The surface that this nanobody covers on 4a-hydroxytetrahydrobiopterin dehydratase from Paracoccus liaowanqingii is largely helical, with tryptophan and leucine side chains bordered by charged residues. Every structure and binding outcome described here is a computational prediction, not a measurement.

Target sequence: MRGRPAMSTAPAPSAWTRSATGARGAGSATTCWRWPRRCCDGPPREMPMTHPDPAAPDLASRTCTPCAAGTAPHDAATADRMLAGLTGWRMSDDARAITRRLEVKGFAKAVELANLAAWLGNRQGHHPDIAFGWGYCAVTFTTHAAGGLTDNDFICAARLDALLA

Starting binder sequence: QVQLQESGGGLVQPGGSLRLSCTASESISKLVIIGWYRQISGKERELVARILIIFDSTDYSDSVKGRFTITRDNTKNTVYLQMNSLKRGDTAVYYCNAKDELSTGPGGIWGQGTQVTVSS

Modelled complex:
């Protein structure tokens, strides 16, 4: 079954093979400049190592916008940078989806988390795929119209995290 | 933006009870989640109990389950935390927290906190 959808690329099992931590050379936490392309632009802005960047936008405060037909997905490097701003989300092997698996006790809490994620999707106009069972709820964001990840996916992920914090 | 005011903190002996109140400046029925967090000295803030308003359901941390009860009164725009069988480890500043659809900061909207001290 997954083989036929896997020909289309973003199966949920693949989303579990990468995480938000560590693997990115140019992640948001690097001491060098990562945004937007610090190596190719003019003089870089100096940033203290321990000082939070006051100009960085908070993903959870942003609102999802309608995705026009033909919108290009983020490339893997951009998606990696945005993922670095999240905790507990893992990118799929093809960099077209992000997933967070939430561990809970029992089935009723998994259903409640699934309903919360669905509610958020409806309010944002940008919907996740949700898998759940006894003891877990896994929420996956991707932008089907773009064939991959857009800002909306990361905005919704951050909003879900803020609700659960 | 909704504002939250906690009350009901104080000094209590181990095994005793206290009831905290959190009054919102606007209707709590329009919130997504409202609840209580606490910060034990030297530790990070942690969830105690919350009401998912949109589903009318409750959630408790394992450390307080069975001892604490969260309730609400929509007509008074107030959420209560009944704390029974208090232990010295429950000593903390207790914060009310609300999340709405337009939450603009990490974790939503916070009250100023109320001190609970469990000591003989």
């Amino acid at each position: 079954m997954r083989g036929r959808p896997a020909m289309s690329t973003a199966p949920a099992p693949s989303a579990w093979t990468r995480s938000a931590t560590g693997a990115r050379g140019a992640g948001s936490a690097t001491t060098c400049w990562r945004w937007p392309r610090r190596c190719c632009d003019g003089p870089p802005r100096e940033m203290p190592m321990t000082h939070p960047d006051p100009a960085a936008p908070d993903l959870a405060s942003r609102t999802c916008t309608p995705c026009a037909a033909g919108t290009a997905p983020h490339d893997a490097a951009t998606a990696d940078r945005m993922l670095a701003g999240l905790t507990g989300w893992r990118m799929s092997d093809d960099a077209r989806a992000i997933t967070r698996r939430l561990e809970v006790k029992g089935f009723a809490k998994a259903v409640e988390l699934a309903n919360l994620a669905a509610w958020l999707g409806n309010r944002q106009g940008h919907h996740p795929d949700i898998a759940f069972g006894w003891g877990y709820c896994a929420v996956t964001f991707t932008t089907h119209a773009a064939g991959g990840l857009t800002d909306n996916d990361f905005i919704c992920a951050a909003r879900l995290d803020a609700l659960l914090a | 933006q909704v504002q939250l005011q906690e009350s009901g903190g104080g000094l209590v002996q181990p095994g005793g009870s206290l009831r905290l109140s959190c009054t919102a400046s606007e209707s709590i029925s329009k919130l997504v989640i409202i609840g209580w967090y606490r910060q034990i000295s030297g530790k990070e803030r942690e969830l105690v109990a919350r009401i998912l308003i949109i589903f009318d359901s409750t959630d408790y941390s394992d450390s307080v389950k069975g001892r604490f009860t969260i309730t609400r009164d929509n007509t008074k725009n107030t959420v209560y935390l009944q704390m029974n069988s208090l232990k010295r480890g429950d000593t903390a500043v207790y914060y009310c927290n609300a999340k709405d659809e337009l939450s603009t900061g990490p974790g939503g909207i916070w009250g100023q906190g109320t001190q609970v001290t469990v000591s003989s």

Numbering is sequential along each chain and follows no antibody scheme. At the start, binder residues Val32, Ile54 and Phe55 cover the target's hydrophobic Leu116, Trp119 and Leu163, while Ser57, Lys99 and Glu101 of the binder add polar contacts. Each mutant is made from the running best, initially this design.

The first mutant is I33M/I54M/S57N. Binder Ile33 grazes target Leu163, Ile54 rests on target Trp119, and Ser57 hydrogen-bonds to target Glu112. Predicted binding is greatly impaired. Both methionines reach target Leu116, but Asn57 loses the hydrogen bond. The added hydrophobic contact may not repay that loss, although no single mutation can be blamed.

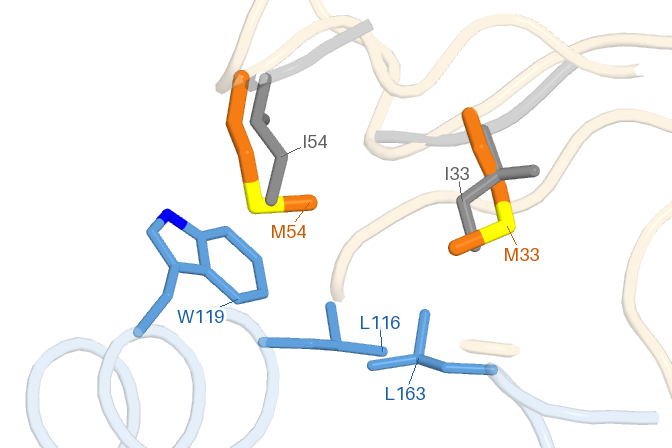
I54M and I33M near target Leu116, Trp119 and Leu163, with old side chains gray, new ones orange and target residues blue. Each close-up shows one of several predicted models, with close polar atoms joined by dashes; the text follows the consensus of the predictions, so the two can differ.

In L52V/F55L/L102N, binder Leu52 starts against target Glu112, Phe55 against target Asn115 and Leu116, and Leu102 without a steady partner. With these mutations, the binder is expected to hold about as before, so they are not kept. Val52 draws back from Glu112, while Leu55 reaches it and binder Ile54 takes over Leu116, so gains and losses plausibly cancel.

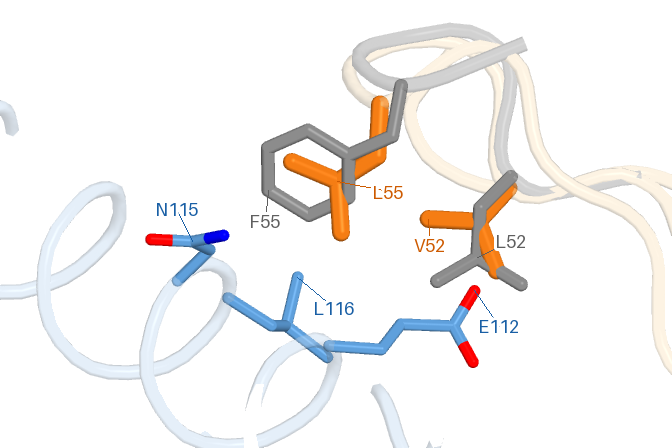
F55L and L52V near target Glu112, Asn115 and Leu116.

V32I/F55W/G105H enlarges three binder residues: Val32, against target Trp119 and Leu163; Phe55; and Gly105, which brushes target Asp58. The predicted verdict is far worse. Trp55 gains Trp119, but the binder shifts, losing its Leu52 contact with target Glu112 and its Glu101 backbone hydrogen bond to target Arg159. The extra bulk may disturb the fit.

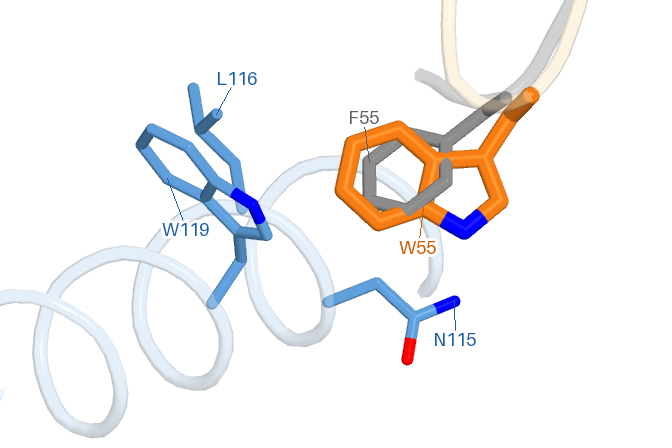
F55W near target Asn115, Leu116 and Trp119, with the old binder laid onto the new pose.

Consider F55L alone, which removes the ring lying against target Asn115 and Leu116. The prediction is little effect on binding, and the starting design stays. Leu55 keeps both partners and adds target Glu112, while binder Ile54 reaches Leu116. An aromatic ring seems unnecessary here.

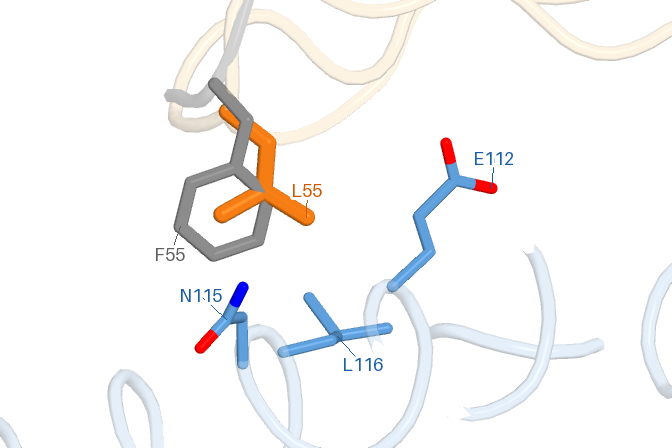
F55L near target Glu112, Asn115 and Leu116, with the old binder laid onto the new pose.

G105Q replaces the binder glycine that brushes target Asp58. Modelled binding afterward is about unchanged, and glycine is retained. Gln105 finds no lasting partner, which suggests that this position contributes little.

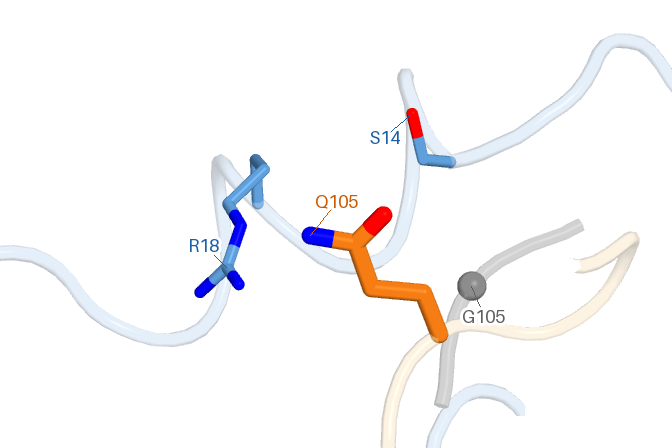
G105Q near target Ser14 and Arg18, with the old binder laid onto the new pose.

I54P/F55L/S103P combines the leucine with two prolines, replacing binder Ile54, on target Trp119, and Ser103, which just reaches target Ala60. In predicted binding this mutant is improved, and it becomes the running best. Pro54 keeps Trp119, Pro103 fits against target Ala60 and Ala162, and binder Leu102 meets target Ser61, though the backbone hydrogen bond to target Arg159 disappears. Since F55L alone is neutral, one or both prolines probably help, by adding compact nonpolar contact or restraining their loops.

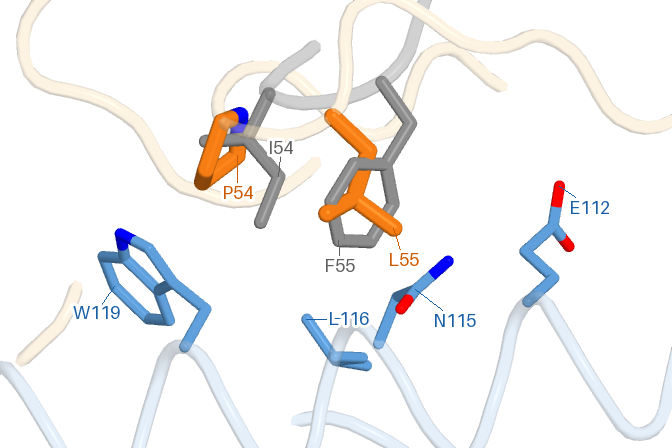
F55L and I54P near target Glu112, Asn115, Leu116 and Trp119.

L52W/L55Y/S57T alters the binder's CDR2 loop, where Leu52 touches target Glu112 and Leu116, Leu55 touches target Asn115 and Leu116, and Ser57 bonds to Glu112. So changed, the binder is predicted to hold far more loosely. Tyr55 hydrogen-bonds to the Asn115 backbone and binder Glu101 to target Gln124, but Trp52 and Thr57 both leave Glu112. The new bonds apparently cannot replace the grip on that glutamate.

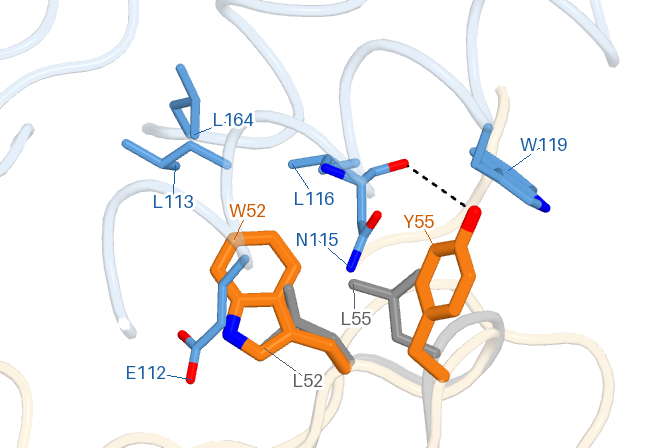
L55Y and L52W near target Glu112, Asn115, Leu116 and Trp119.

V32I/K99I/E101Y changes binder Val32 and two CDR3 residues. Lys99 lies along target Leu163 and Ala165, bonding to the latter's backbone, and Glu101 touches target Trp119 and forms a salt bridge with target Arg123. The computed result is far worse. No reliable pose emerges, so new contacts cannot be read. A likely cause is that isoleucine cannot supply lysine's hydrogen bond, nor tyrosine glutamate's charge.

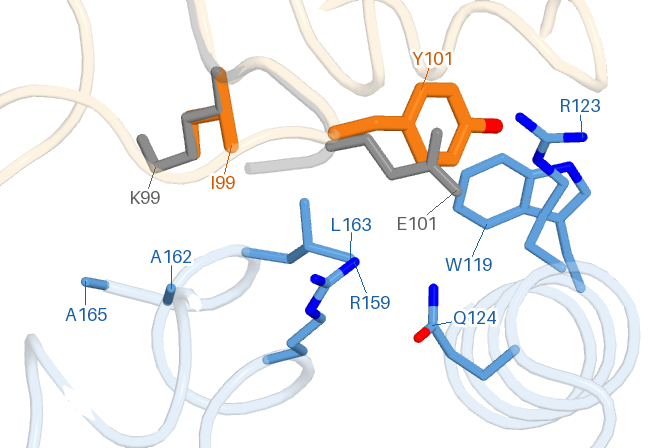
E101Y and K99I laid onto the earlier design's pose, near target Trp119, Arg123, Leu163 and Ala165.

Take next K99P, which changes only the lysine holding target Leu163 and Ala165. It is predicted to reduce binding sharply. Again the binder cannot be placed with confidence. Both replacements of Lys99 remove its long chain and amino group, suggesting that it is an anchor, though proline may also distort the loop.

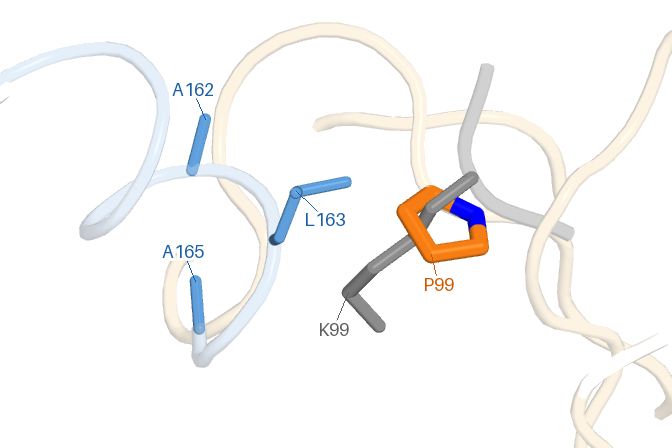
K99P laid onto the earlier design's pose, near target Ala162, Leu163 and Ala165.

L102T shortens the binder leucine lying against target Ser61 and Arg159. Binding after this mutation is expected to be much the same, and leucine stays. Thr102 only skims both partners, while binder Glu101 regains its backbone bond to Arg159, perhaps an even trade.

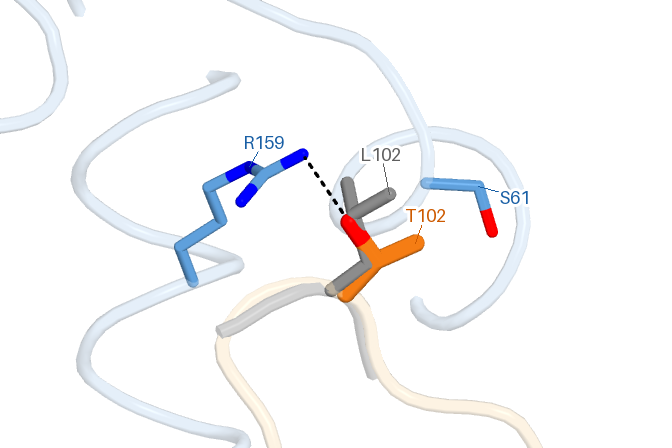
L102T near target Ser61 and Arg159, with the old binder laid onto the new pose.

D100P replaces a binder aspartate in marginal contact with target Leu163. Predicted binding is improved, and the mutation joins the running best. Pro100 touches Leu163 just as lightly, so contacts do not explain the gain. Proline may steady the backbone between binder Lys99 and Glu101.

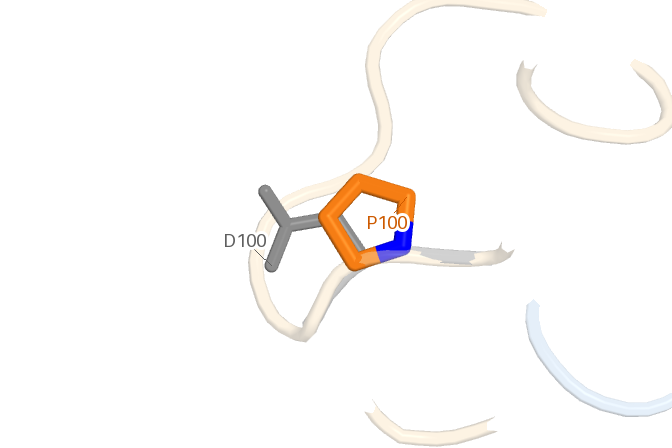
D100P, with the old binder laid onto the new pose and no target residue close enough to draw.

D59W/L102D/P103R replaces binder Asp59, salt-bridged to target Lys109 but near the like-charged target Glu112; Leu102, on target Ser61 and Arg159; and Pro103, on target Ala60 and Ala162. With all three in place, the modelled binder holds more loosely. Asp102 gains a salt bridge to Arg159, but Trp59 merely leans on Lys109 and Arg103 makes only faint contact. Binder Arg50 also nears Lys109, so repulsion and lost packing may outweigh the new bridge.

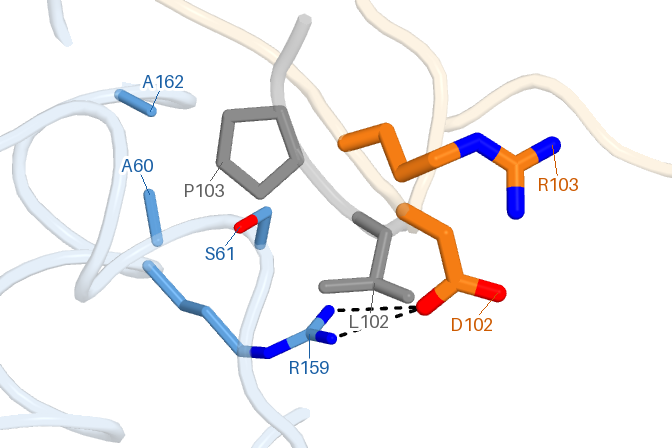
P103R and L102D near target Ala60, Ser61, Arg159 and Ala162.

L55P replaces the binder leucine now resting on target Asn115. The predicted verdict is far worse. Pro55 keeps that contact, but the pose moves, and binder Leu52 and Ser57 lose their hold on target Glu112. Proline here probably forces an unsuitable shape on the loop.

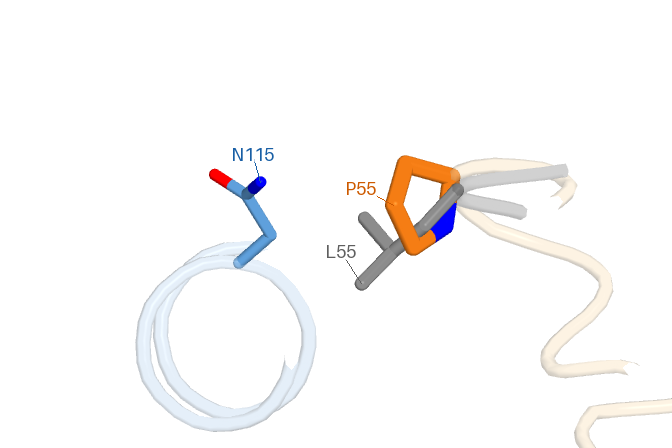
L55P near target Asn115, with the old binder laid onto the new pose.

Now consider L52V/T58K/L102I. Binder Leu52 lies against target Glu112, which Thr58 only grazes, and Leu102 covers target Ser61 and Arg159. The prediction is enhanced binding, and all three mutations are carried forward. In a shifted pose, Val52 meets target Trp16 and binder Ser57 settles against Glu112, while Lys58 and Ile102 make only light contact. The smaller valine may let the loop sit better, but L52V also appeared in a neutral mutant, so credit belongs to the combination.

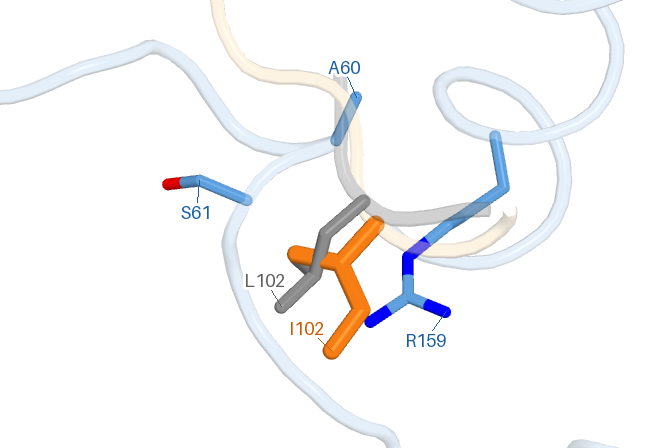
L102I near target Ala60, Ser61 and Arg159.

V52L/P54I/P103A changes binder Val52, on target Trp16; Pro54, on target Trp119; and Pro103, on target Ala60 and Ala162. Computed binding afterward is greatly reduced. Ile54 adds target Leu116, but Leu52 trades Trp16 for target Glu112, and Ala103 loses Ala162. Binder Arg50 loses a salt bridge to Glu112, and binder Asp59 and Lys65 approach like charges on the target. Poorer packing and charge pairing probably both contribute.

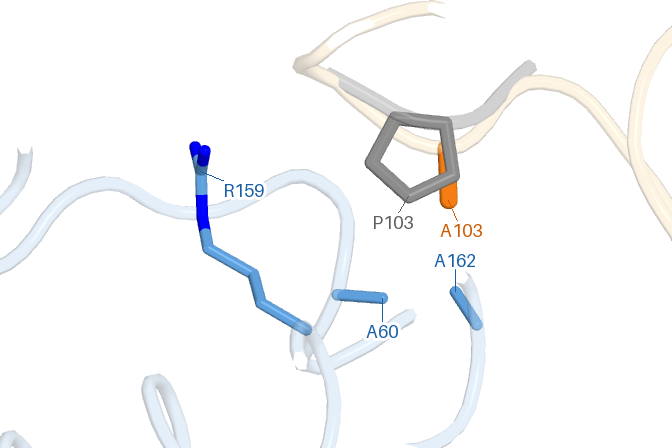
P103A near target Ala60, Arg159 and Ala162.

D59Y removes the binder aspartate paired with target Lys109. Predicted binding is essentially unchanged, so aspartate remains. Tyr59 lies against the lysine instead, and this packing may compensate for the salt bridge.

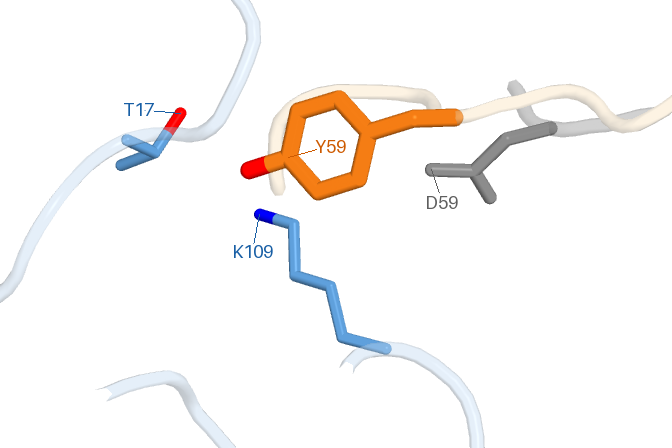
D59Y near target Thr17 and Lys109, with the old binder laid onto the new pose.

The best design overall carries L52V/I54P/F55L/T58K/D100P/L102I/S103P. It is predicted to bind far better than the starting design, with a confidently modelled interface.

Final binder sequence: QVQLQESGGGLVQPGGSLRLSCTASESISKLVIIGWYRQISGKERELVARIVIPLDSKDYSDSVKGRFTITRDNTKNTVYLQMNSLKRGDTAVYYCNAKPEIPTGPGGIWGQGTQVTVSS

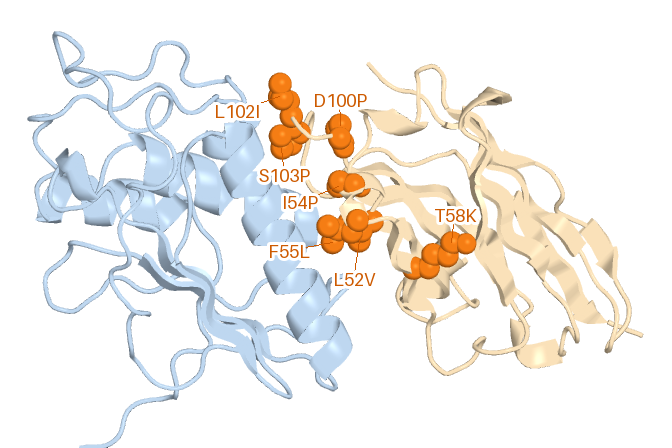
The final complex, with the target pale blue, the binder pale orange and side chains that differ from the start as orange spheres.

For this target, the predictions favor compact nonpolar side chains over the hydrophobic surface. Binder Val32, Ile33, Val52, Pro54 and Leu55 together cover target Trp16, Leu116, Trp119 and Leu163, while binder Pro103 fits target Ala60 and Ala162. Proline is also favored at binder position 100, despite little direct contact.

Around this core, the predictions favor matched polar partners: binder Ser57 and Arg50 for target Glu112, binder Lys99 for the backbone of target Ala165, and binder Glu101 for target Arg123. Binder Asp59 and Asp62 pair with target Lys109 and Lys105, respectively, although position 59 also accepts tyrosine, and binder position 102 is fairly tolerant. The changes to avoid are replacing Lys99, putting proline at 55 and disturbing the Ser57 hydrogen bond. Tryptophan at 52, tryptophan or tyrosine at 55, and loss of Pro103 also look unfavorable, though each is seen only alongside other mutations.